# Substitutions in an antibody Fv modelled against a DUF2750 protein

Target, a gammaproteobacterial DUF2750 domain-containing protein: MTTAINPPAVLGEDEDANYQLFLEQVQHTGQVWGLHGEDGWALCPSVEFEETEVFPFWSDERYAAALCTDEWSTYKPKAISLQDFATEWLPGIHEDNAMVGPNWDTEMSGLELEPADMAAALSAD

Starting Fv: VH: QVQLQQSGPRLVRPSQTLSLTCAISGDSLSSNNIAVSWIRQSPSRGLEWLGRTFADGVWDDDYAVSVKSRITVNPDTSRNQFTLQLNSVTPEDTALYYCARRGPRFFLPEGYKIYWGQGTLVTVSS VL: QSALTQPASVSGSPGQSITISCTGTSSDARILDSVSWYQQHPDKAPKVLLYEVSMRPSGVSSRFSGSKSGNTASLTISGLQAEDQADYHCSSGAFIRHAVFGGGTKLTVL

Predicted structure:
Amino acid sequence: MTTAINPPAVLGEDEDANYQLFLEQVQHTGQVWGLHGEDGWALCPSVEFEETEVFPFWSDERYAAALCTDEWSTYKPKAISLQDFATEWLPGIHEDNAMVGPNWDTEMSGLELEPADMAAALSAD
Amino acid sequence: QVQLQQSGPRLVRPSQTLSLTCAISGDSLSSNNIAVSWIRQSPSRGLEWLGRTFADGVWDDDYAVSVKSRITVNPDTSRNQFTLQLNSVTPEDTALYYCARRGPRFFLPEGYKIYWGQGTLVTVSS
Amino acid sequence: QSALTQPASVSGSPGQSITISCTGTSSDARILDSVSWYQQHPDKAPKVLLYEVSMRPSGVSSRFSGSKSGNTASLTISGLQAEDQADYHCSSGAFIRHAVFGGGTKLTVL
Repeated sequence: MTTAINPPAVLGEDEDANYQLFLEQVQHTGQVWGLHGEDGWALCPSVEFEETEVFPFWSDERYAAALCTDEWSTYKPKAISLQDFATEWLPGIHEDNAMVGPNWDTEMSGLELEPADMAAALSAD
Repeated sequence: QVQLQQSGPRLVRPSQTLSLTCAISGDSLSSNNIAVSWIRQSPSRGLEWLGRTFADGVWDDDYAVSVKSRITVNPDTSRNQFTLQLNSVTPEDTALYYCARRGPRFFLPEGYKIYWGQGTLVTVSS
Repeated sequence: QSALTQPASVSGSPGQSITISCTGTSSDARILDSVSWYQQHPDKAPKVLLYEVSMRPSGVSSRFSGSKSGNTASLTISGLQAEDQADYHCSSGAFIRHAVFGGGTKLTVL
């Protein structure tokens, strides 16, 4: 609750805490941030699953911008409305047999989730 | 290469159920997270998105408000197909019906490619 | 159609520029957050022309451009050519997975 209103300026290394922050912030702001470059949206190979790609997303523009260095220096943060994320993105990523990565830290490290699991968490009453 | 083959009647009587089938080749419903959308087109209404259904049942079906009370789409993984049923049809349901699927690699350039069925022109008339 | 309004027809001469509008109805401006445009020639399925308001797929001419201002999205076709004569549809959403279409606009090239 308090962290959604006053989010930290920088993400920590606790993956579960970063995911909880993601869920709280996106529901509060109505926005999700990805990295976008000339070749489209950023995606990474899964560290957990063979032949699987992960789309990373952030709950705050600042978190996404922090990763726009080195090999990602040609990427920029780009906002997606929460409504579009839920109705277009998560189902589409599911269709690709791909995963989602919420609030990965500056080492590009974090949880890898099934899109349906994230959708359920966003819909929790 | 993914292809969508449509089949179904071309004439349906008012108050009956319209049933259309969209068979997918080049991909397997049992091993992939395939979804199909249904779109119809008429001179009076233009293009109408009717709904979207995933074969695996993980996502709730999504249907247009205008047909939500009358439409059902059922996947059949053993036949690699989706079947649309539209109940209680009227002459206003006369249209060219398409099933469609987006290309692979969502959010990449090829992901905007749409694979269309050939279309089925359905007339609802006495 | 319902939530998106397009002019029924527009016309132009070869070489001119034309603009087709797509206006959301009053209750929910978010319908235009992600707009797609489709070109449809007679007896053919619609073809994606633009997605995410202004993104142009590979193989689509740079003569086609898109923009959004307030509650109106616009498709602009510059350097009009005979083959541009077609129906043009706007929709809310980037893909056909969940879409509301405008009523369509018939473009006539004189």

The site centres on a helical stretch where Trp89, Pro91, Ile93 and His94 lie among acidic residues, with strand residues such as Phe55 and Lys78 nearby. Binder residues are marked HC (heavy chain) or LC (light chain), unmarked residues are the target's, and numbering is sequential along each chain. Every structure and effect reported is computed, not measured.

## 1. HC F54L+F107Y

HC Phe54 in CDR-H2 rests on Pro91, His94 and Glu95, and HC Phe107 in CDR-H3 on Phe55, Trp89 and Ile93. Should both substitutions be adopted, the target is predicted to be held about equally tightly, so the parent sequence stays. HC Leu54 keeps only Glu95, while HC Tyr107 meets Leu43, Phe55 and Asp96 and hydrogen-bonds to Glu53, perhaps offsetting lost packing.

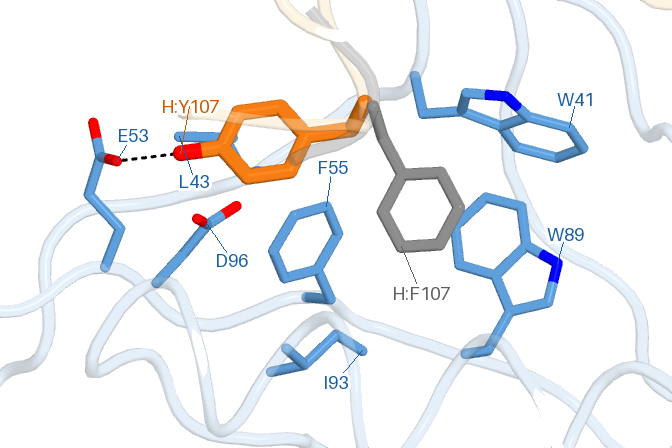
HC F107Y near Glu53 and Phe55, with the old side chain gray, the new orange and target residues blue. These views use one predicted model apiece and draw its polar contacts as dashes; the description keeps to bonds found in a majority of the models.

## 2. LC S34F

LC Ser34 in CDR-L1 only grazes Asp84. The computed verdict on LC S34F is improved binding, and it enters the parent sequence. The ring reaches Trp41, Lys78, Ile80 and Trp89, probably covering nonpolar surface that serine leaves open.

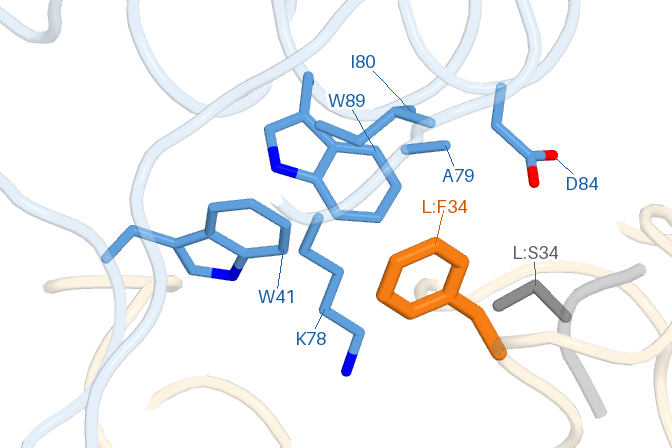
LC S34F among Trp41, Lys78 and Trp89.

## 3. LC A94P+R97S

In CDR-L3, LC Ala94 touches Trp89, while LC Arg97 lies against Pro91 and Gly92 and pairs with Glu95. As modelled, this variant may well bind more tightly than the parent sequence, and both substitutions carry forward.

LC Pro94 contacts Asp84, Glu88 and Trp89. Glu88 gains hydrogen bonds from LC Ser97 and LC His98, plus a salt bridge from HC Arg52, which also bonds to the Thr87 backbone. This network may explain the gain, though neither substitution can be credited alone.

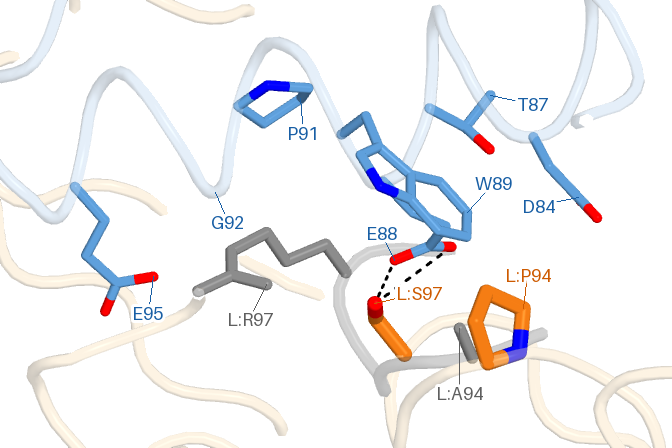
LC A94P+R97S near Glu88, Trp89 and Glu95.

## 4. LC H98N

LC His98 in CDR-L3 hydrogen-bonds to Glu88. The substitution reads as a predicted loss for binding and is dropped. Asparagine keeps the bond, but HC Arg52 loses its links to Thr87 and Glu88, suggesting that histidine helps organize the surrounding network.

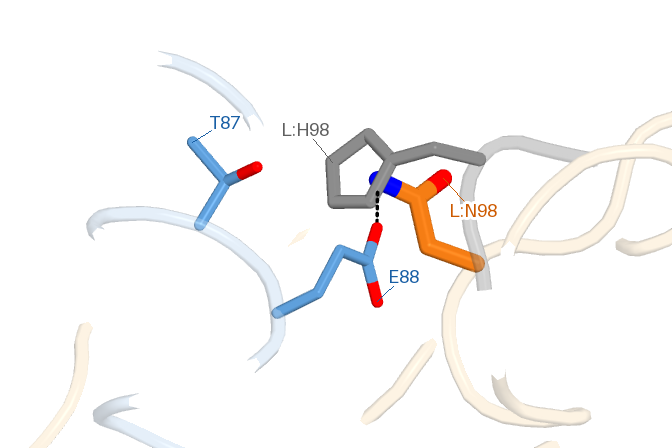
LC H98N beside Thr87 and Glu88.

## 5. LC F34L

LC Phe34 sits against Trp41, Lys78 and Trp89. With leucine, the modelled association seems to deteriorate, so phenylalanine stays. Only the Trp89 contact survives, which implies that this patch needs the ring's breadth as well as its hydrophobicity.

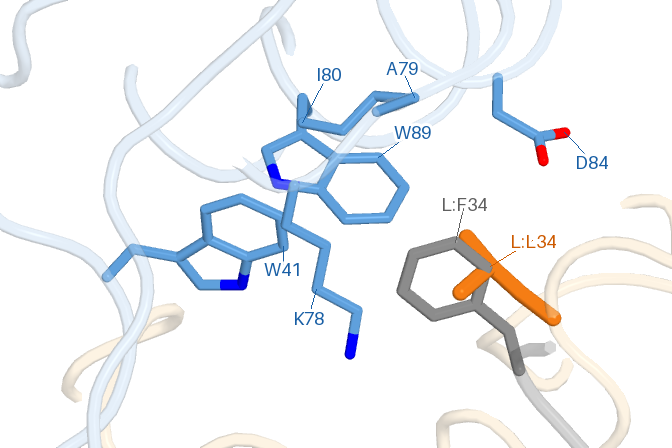
LC F34L facing Trp41, Lys78 and Trp89.

## 6. HC P104R

HC Pro104 in CDR-H3 brushes Asp96. The variant is predicted to perform on par with the parent sequence, which is retained. Arginine bonds to the Glu95 backbone but forms no salt bridge, so its charge may add little.

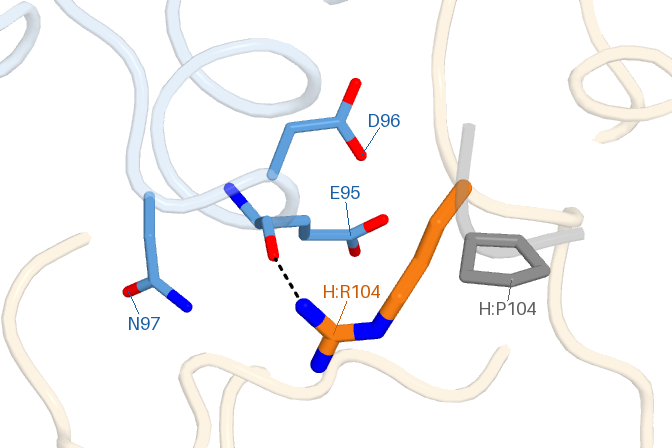
HC P104R near Glu95 and Asp96.

## 7. HC F107L

In the current parent sequence, HC Phe107 contacts Leu43, Glu53 and Phe55. Should leucine replace it, the expected hold on the target is about the same, and the substitution is not kept. HC Leu107 makes a backbone-to-backbone hydrogen bond with Trp41 and nestles among Trp41, Phe55, Trp89 and Ile93, so aromaticity appears dispensable here.

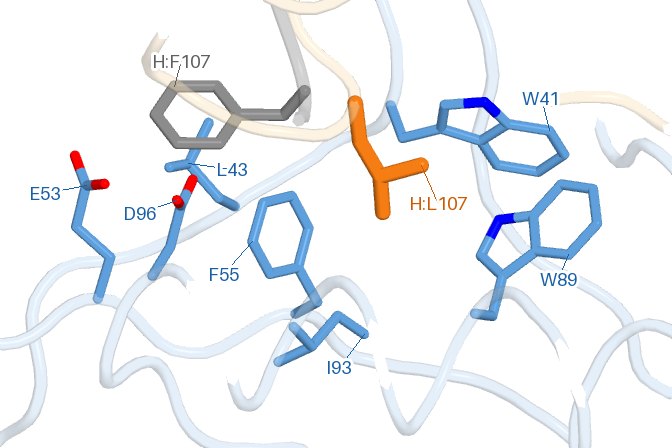
HC F107L among Trp41, Phe55 and Ile93.

## 8. HC A35E+P104H

HC Ala35 in CDR-H1 bonds through its backbone to Glu95, and HC Pro104 skims Asp96. The computed verdict is greatly reduced binding, and the pair is discarded. The variant cannot be placed reliably, so contacts offer no explanation. Repulsion between HC Glu35 and Glu95 is plausible, but this round does not isolate it.

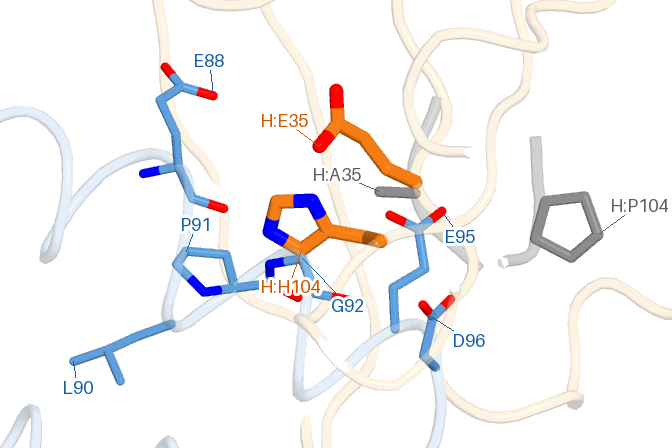
HC A35E+P104H laid onto the parent pose, near Glu95 and Asp96.

## 9. LC E52S

LC Glu52 in CDR-L2 touches and hydrogen-bonds to His36 and forms a salt bridge with Lys78. By prediction, the variant may well bind far less tightly, so glutamate stays. The pose shifts, leaving LC Ser52 in faint contact with Ala86 and Ala119. HC Arg52 loses Glu88, HC Phe106 loses Ile93 and LC Phe34 loses Trp41. The glutamate probably helps fix the binder's orientation.

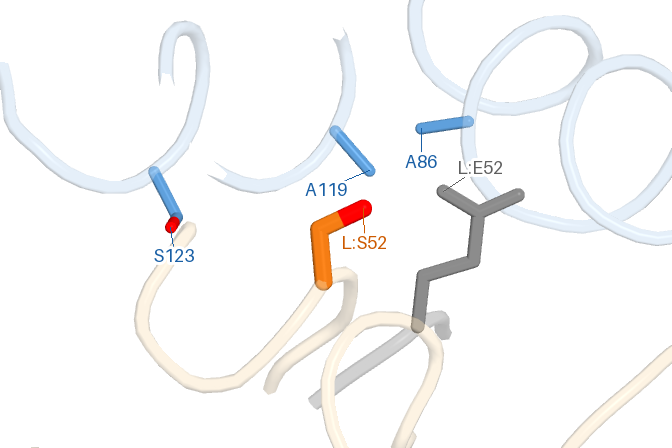
LC E52S near Ala86 and Ala119, with the parent laid onto the variant's pose.

## 10. HC Y112H

HC Tyr112 in CDR-H3 scarcely reaches Trp41. The substitution amounts to a predicted non-event for binding and is left out. Histidine makes no consistent target contact, as might be expected at a peripheral position.

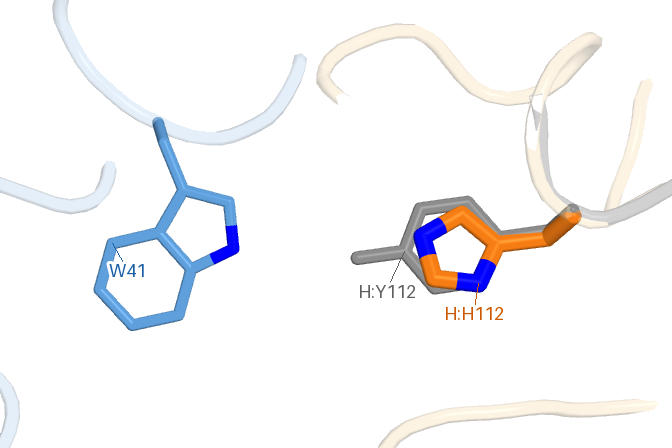
HC Y112H near Trp41.

## 11. HC F106T

HC Phe106 in CDR-H3 leans on Phe55, Trp89 and Ile93, and its backbone bonds to Asp96. With threonine, the modelled association seems to hold, and the parent sequence stands. The ring's packing disappears, but the backbone bond persists and HC Leu108 picks up Leu43, possibly compensating.

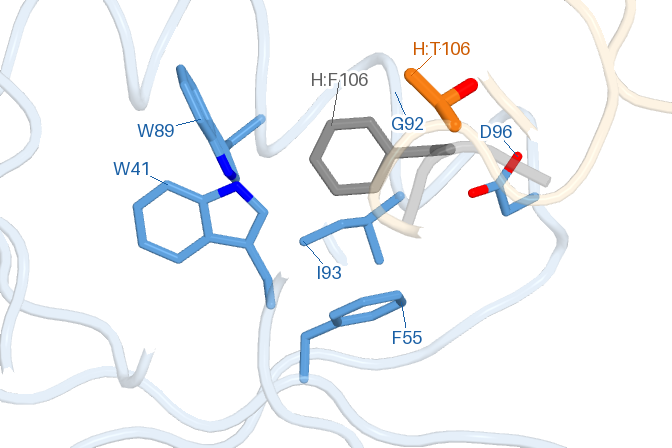
HC F106T near Phe55, Trp89 and Asp96.

## 12. HC R101S+L108Q

In CDR-H3, HC Arg101 forms a salt bridge with Glu95, and HC Leu108 lightly touches Asp39. The variant is predicted to perform better than the parent sequence and replaces it.

HC Ser101 has no stable contact, and HC Phe106 leaves Ile93. However, HC Gln108 and the HC Phe107 backbone both hydrogen-bond to the Trp41 backbone, while HC Phe107 adds Gly92 and HC Pro109 adds Asp39. Closer pairing with the Trp41 loop likely outweighs the lost salt bridge, although each substitution's share is unresolved.

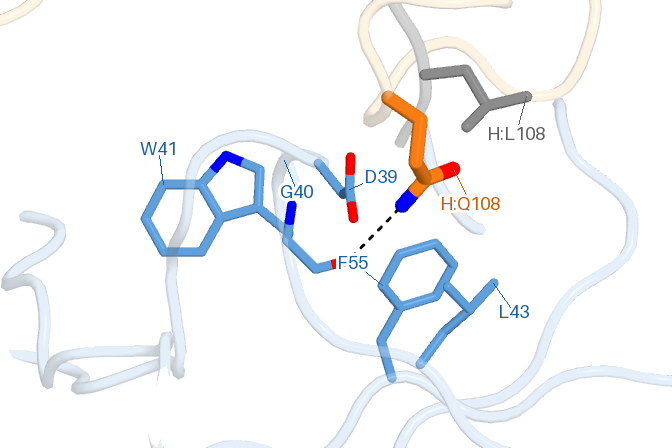
HC L108Q beside Asp39, Gly40 and Trp41.

## 13. HC N32P+D56N

HC Asn32 in CDR-H1 grazes Asn97, and HC Asp56 in CDR-H2 hydrogen-bonds to His94. Should the pair be adopted, the target is predicted to be held much more weakly, so it is rejected. HC Pro32 just reaches Glu95, and HC Asn56 loses His94. HC Asn33 also releases Asn97, and LC Phe95 releases Trp89. Proline's backbone constraint, the missing charge beside His94, or both could be responsible.

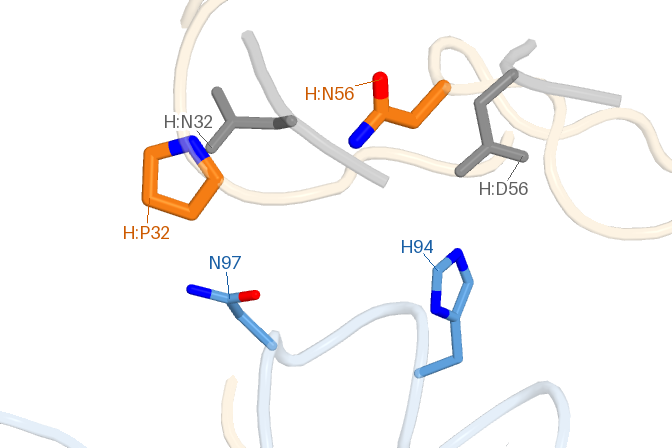
HC N32P+D56N near His94 and Asn97.

## 14. HC R105H

HC Arg105 in CDR-H3 forms a salt bridge with Glu53 and bonds through its backbone to Asp96. The computed verdict is reduced binding, and arginine stays. Histidine preserves only the backbone bond, presumably being too short and too weakly charged to pair with Glu53.

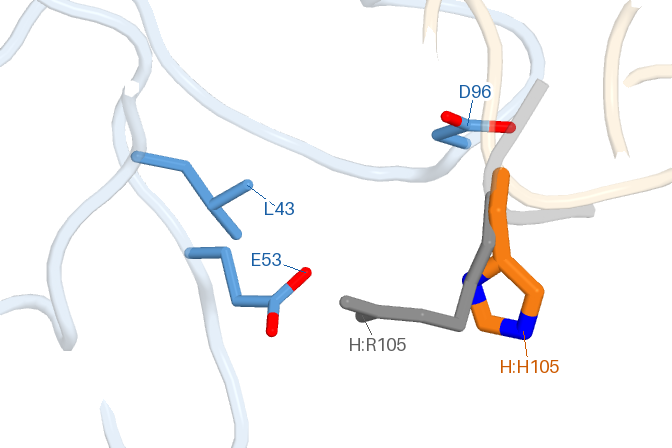
HC R105H near Glu53 and Asp96.

## 15. HC F107P

HC Phe107 now shares a backbone hydrogen bond with Trp41 and contacts Trp41, Phe55, Trp89, Gly92, Ile93 and Asp96. As modelled, the variant may well bind far less tightly, and it is set aside. The pose moves, HC Pro107 touches only Glu51, and HC Arg52 loses Thr87 and Glu88, while CDR-H3 finds new contacts with Asp96 and Leu43. Unlike tyrosine and leucine, tolerated in earlier parent sequences, proline lacks an amide hydrogen and restricts the backbone, which probably disrupts the loop's fit.

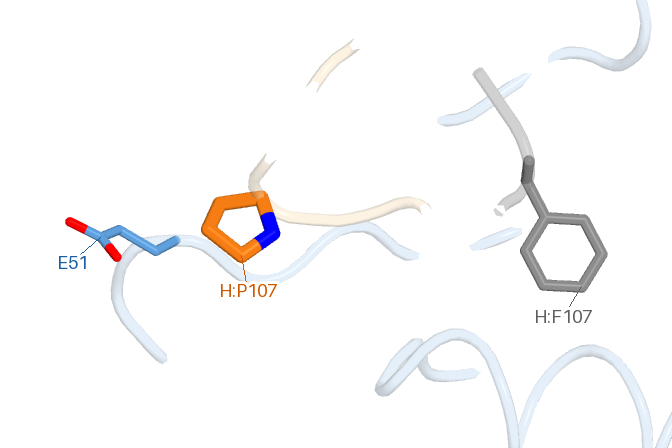
HC F107P near Glu51, with the parent laid onto the variant's pose.

## What the predictions favor

The best design combines LC S34F+A94P+R97S with HC R101S+L108Q. Its predicted binding is far better than that of the starting Fv, and its interface is modelled with confidence.

Final Fv: VH: QVQLQQSGPRLVRPSQTLSLTCAISGDSLSSNNIAVSWIRQSPSRGLEWLGRTFADGVWDDDYAVSVKSRITVNPDTSRNQFTLQLNSVTPEDTALYYCASRGPRFFQPEGYKIYWGQGTLVTVSS VL: QSALTQPASVSGSPGQSITISCTGTSSDARILDFVSWYQQHPDKAPKVLLYEVSMRPSGVSSRFSGSKSGNTASLTISGLQAEDQADYHCSSGPFISHAVFGGGTKLTVL

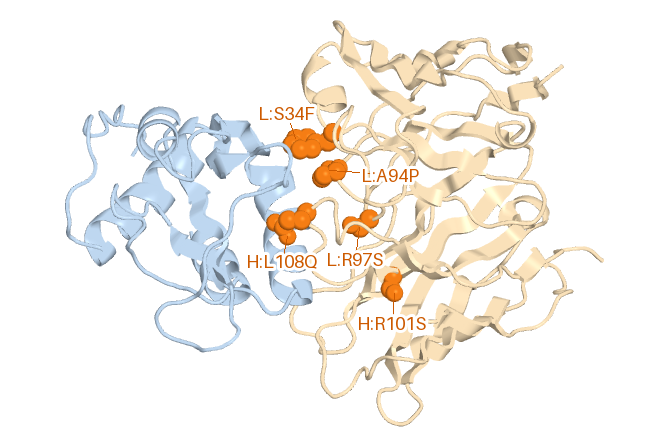
The final complex, with the target pale blue, the binder pale orange and substituted side chains as orange spheres.

The predictions favor hydrophobic cover for Trp41, Phe55 and Trp89, supplied by a broad ring at LC 34 and a sizeable nonpolar residue at HC 107. HC Trp59 covers Pro91 and His94, though it is never varied.

Around this core, they favor matched polar partners: LC Glu52 for Lys78, HC Arg105 for Glu53, and HC Arg52 with LC His98 for Glu88. LC Pro94 with LC Ser97, and HC Ser101 with HC Gln108, are supported as pairs. HC 104, 106 and 112 tolerate the single substitutions tried.

The predictions disfavor proline at HC 107, smaller side chains at LC 34 or LC 98, removing the charge at LC 52 or HC 105, and the combinations HC A35E+P104H and HC N32P+D56N.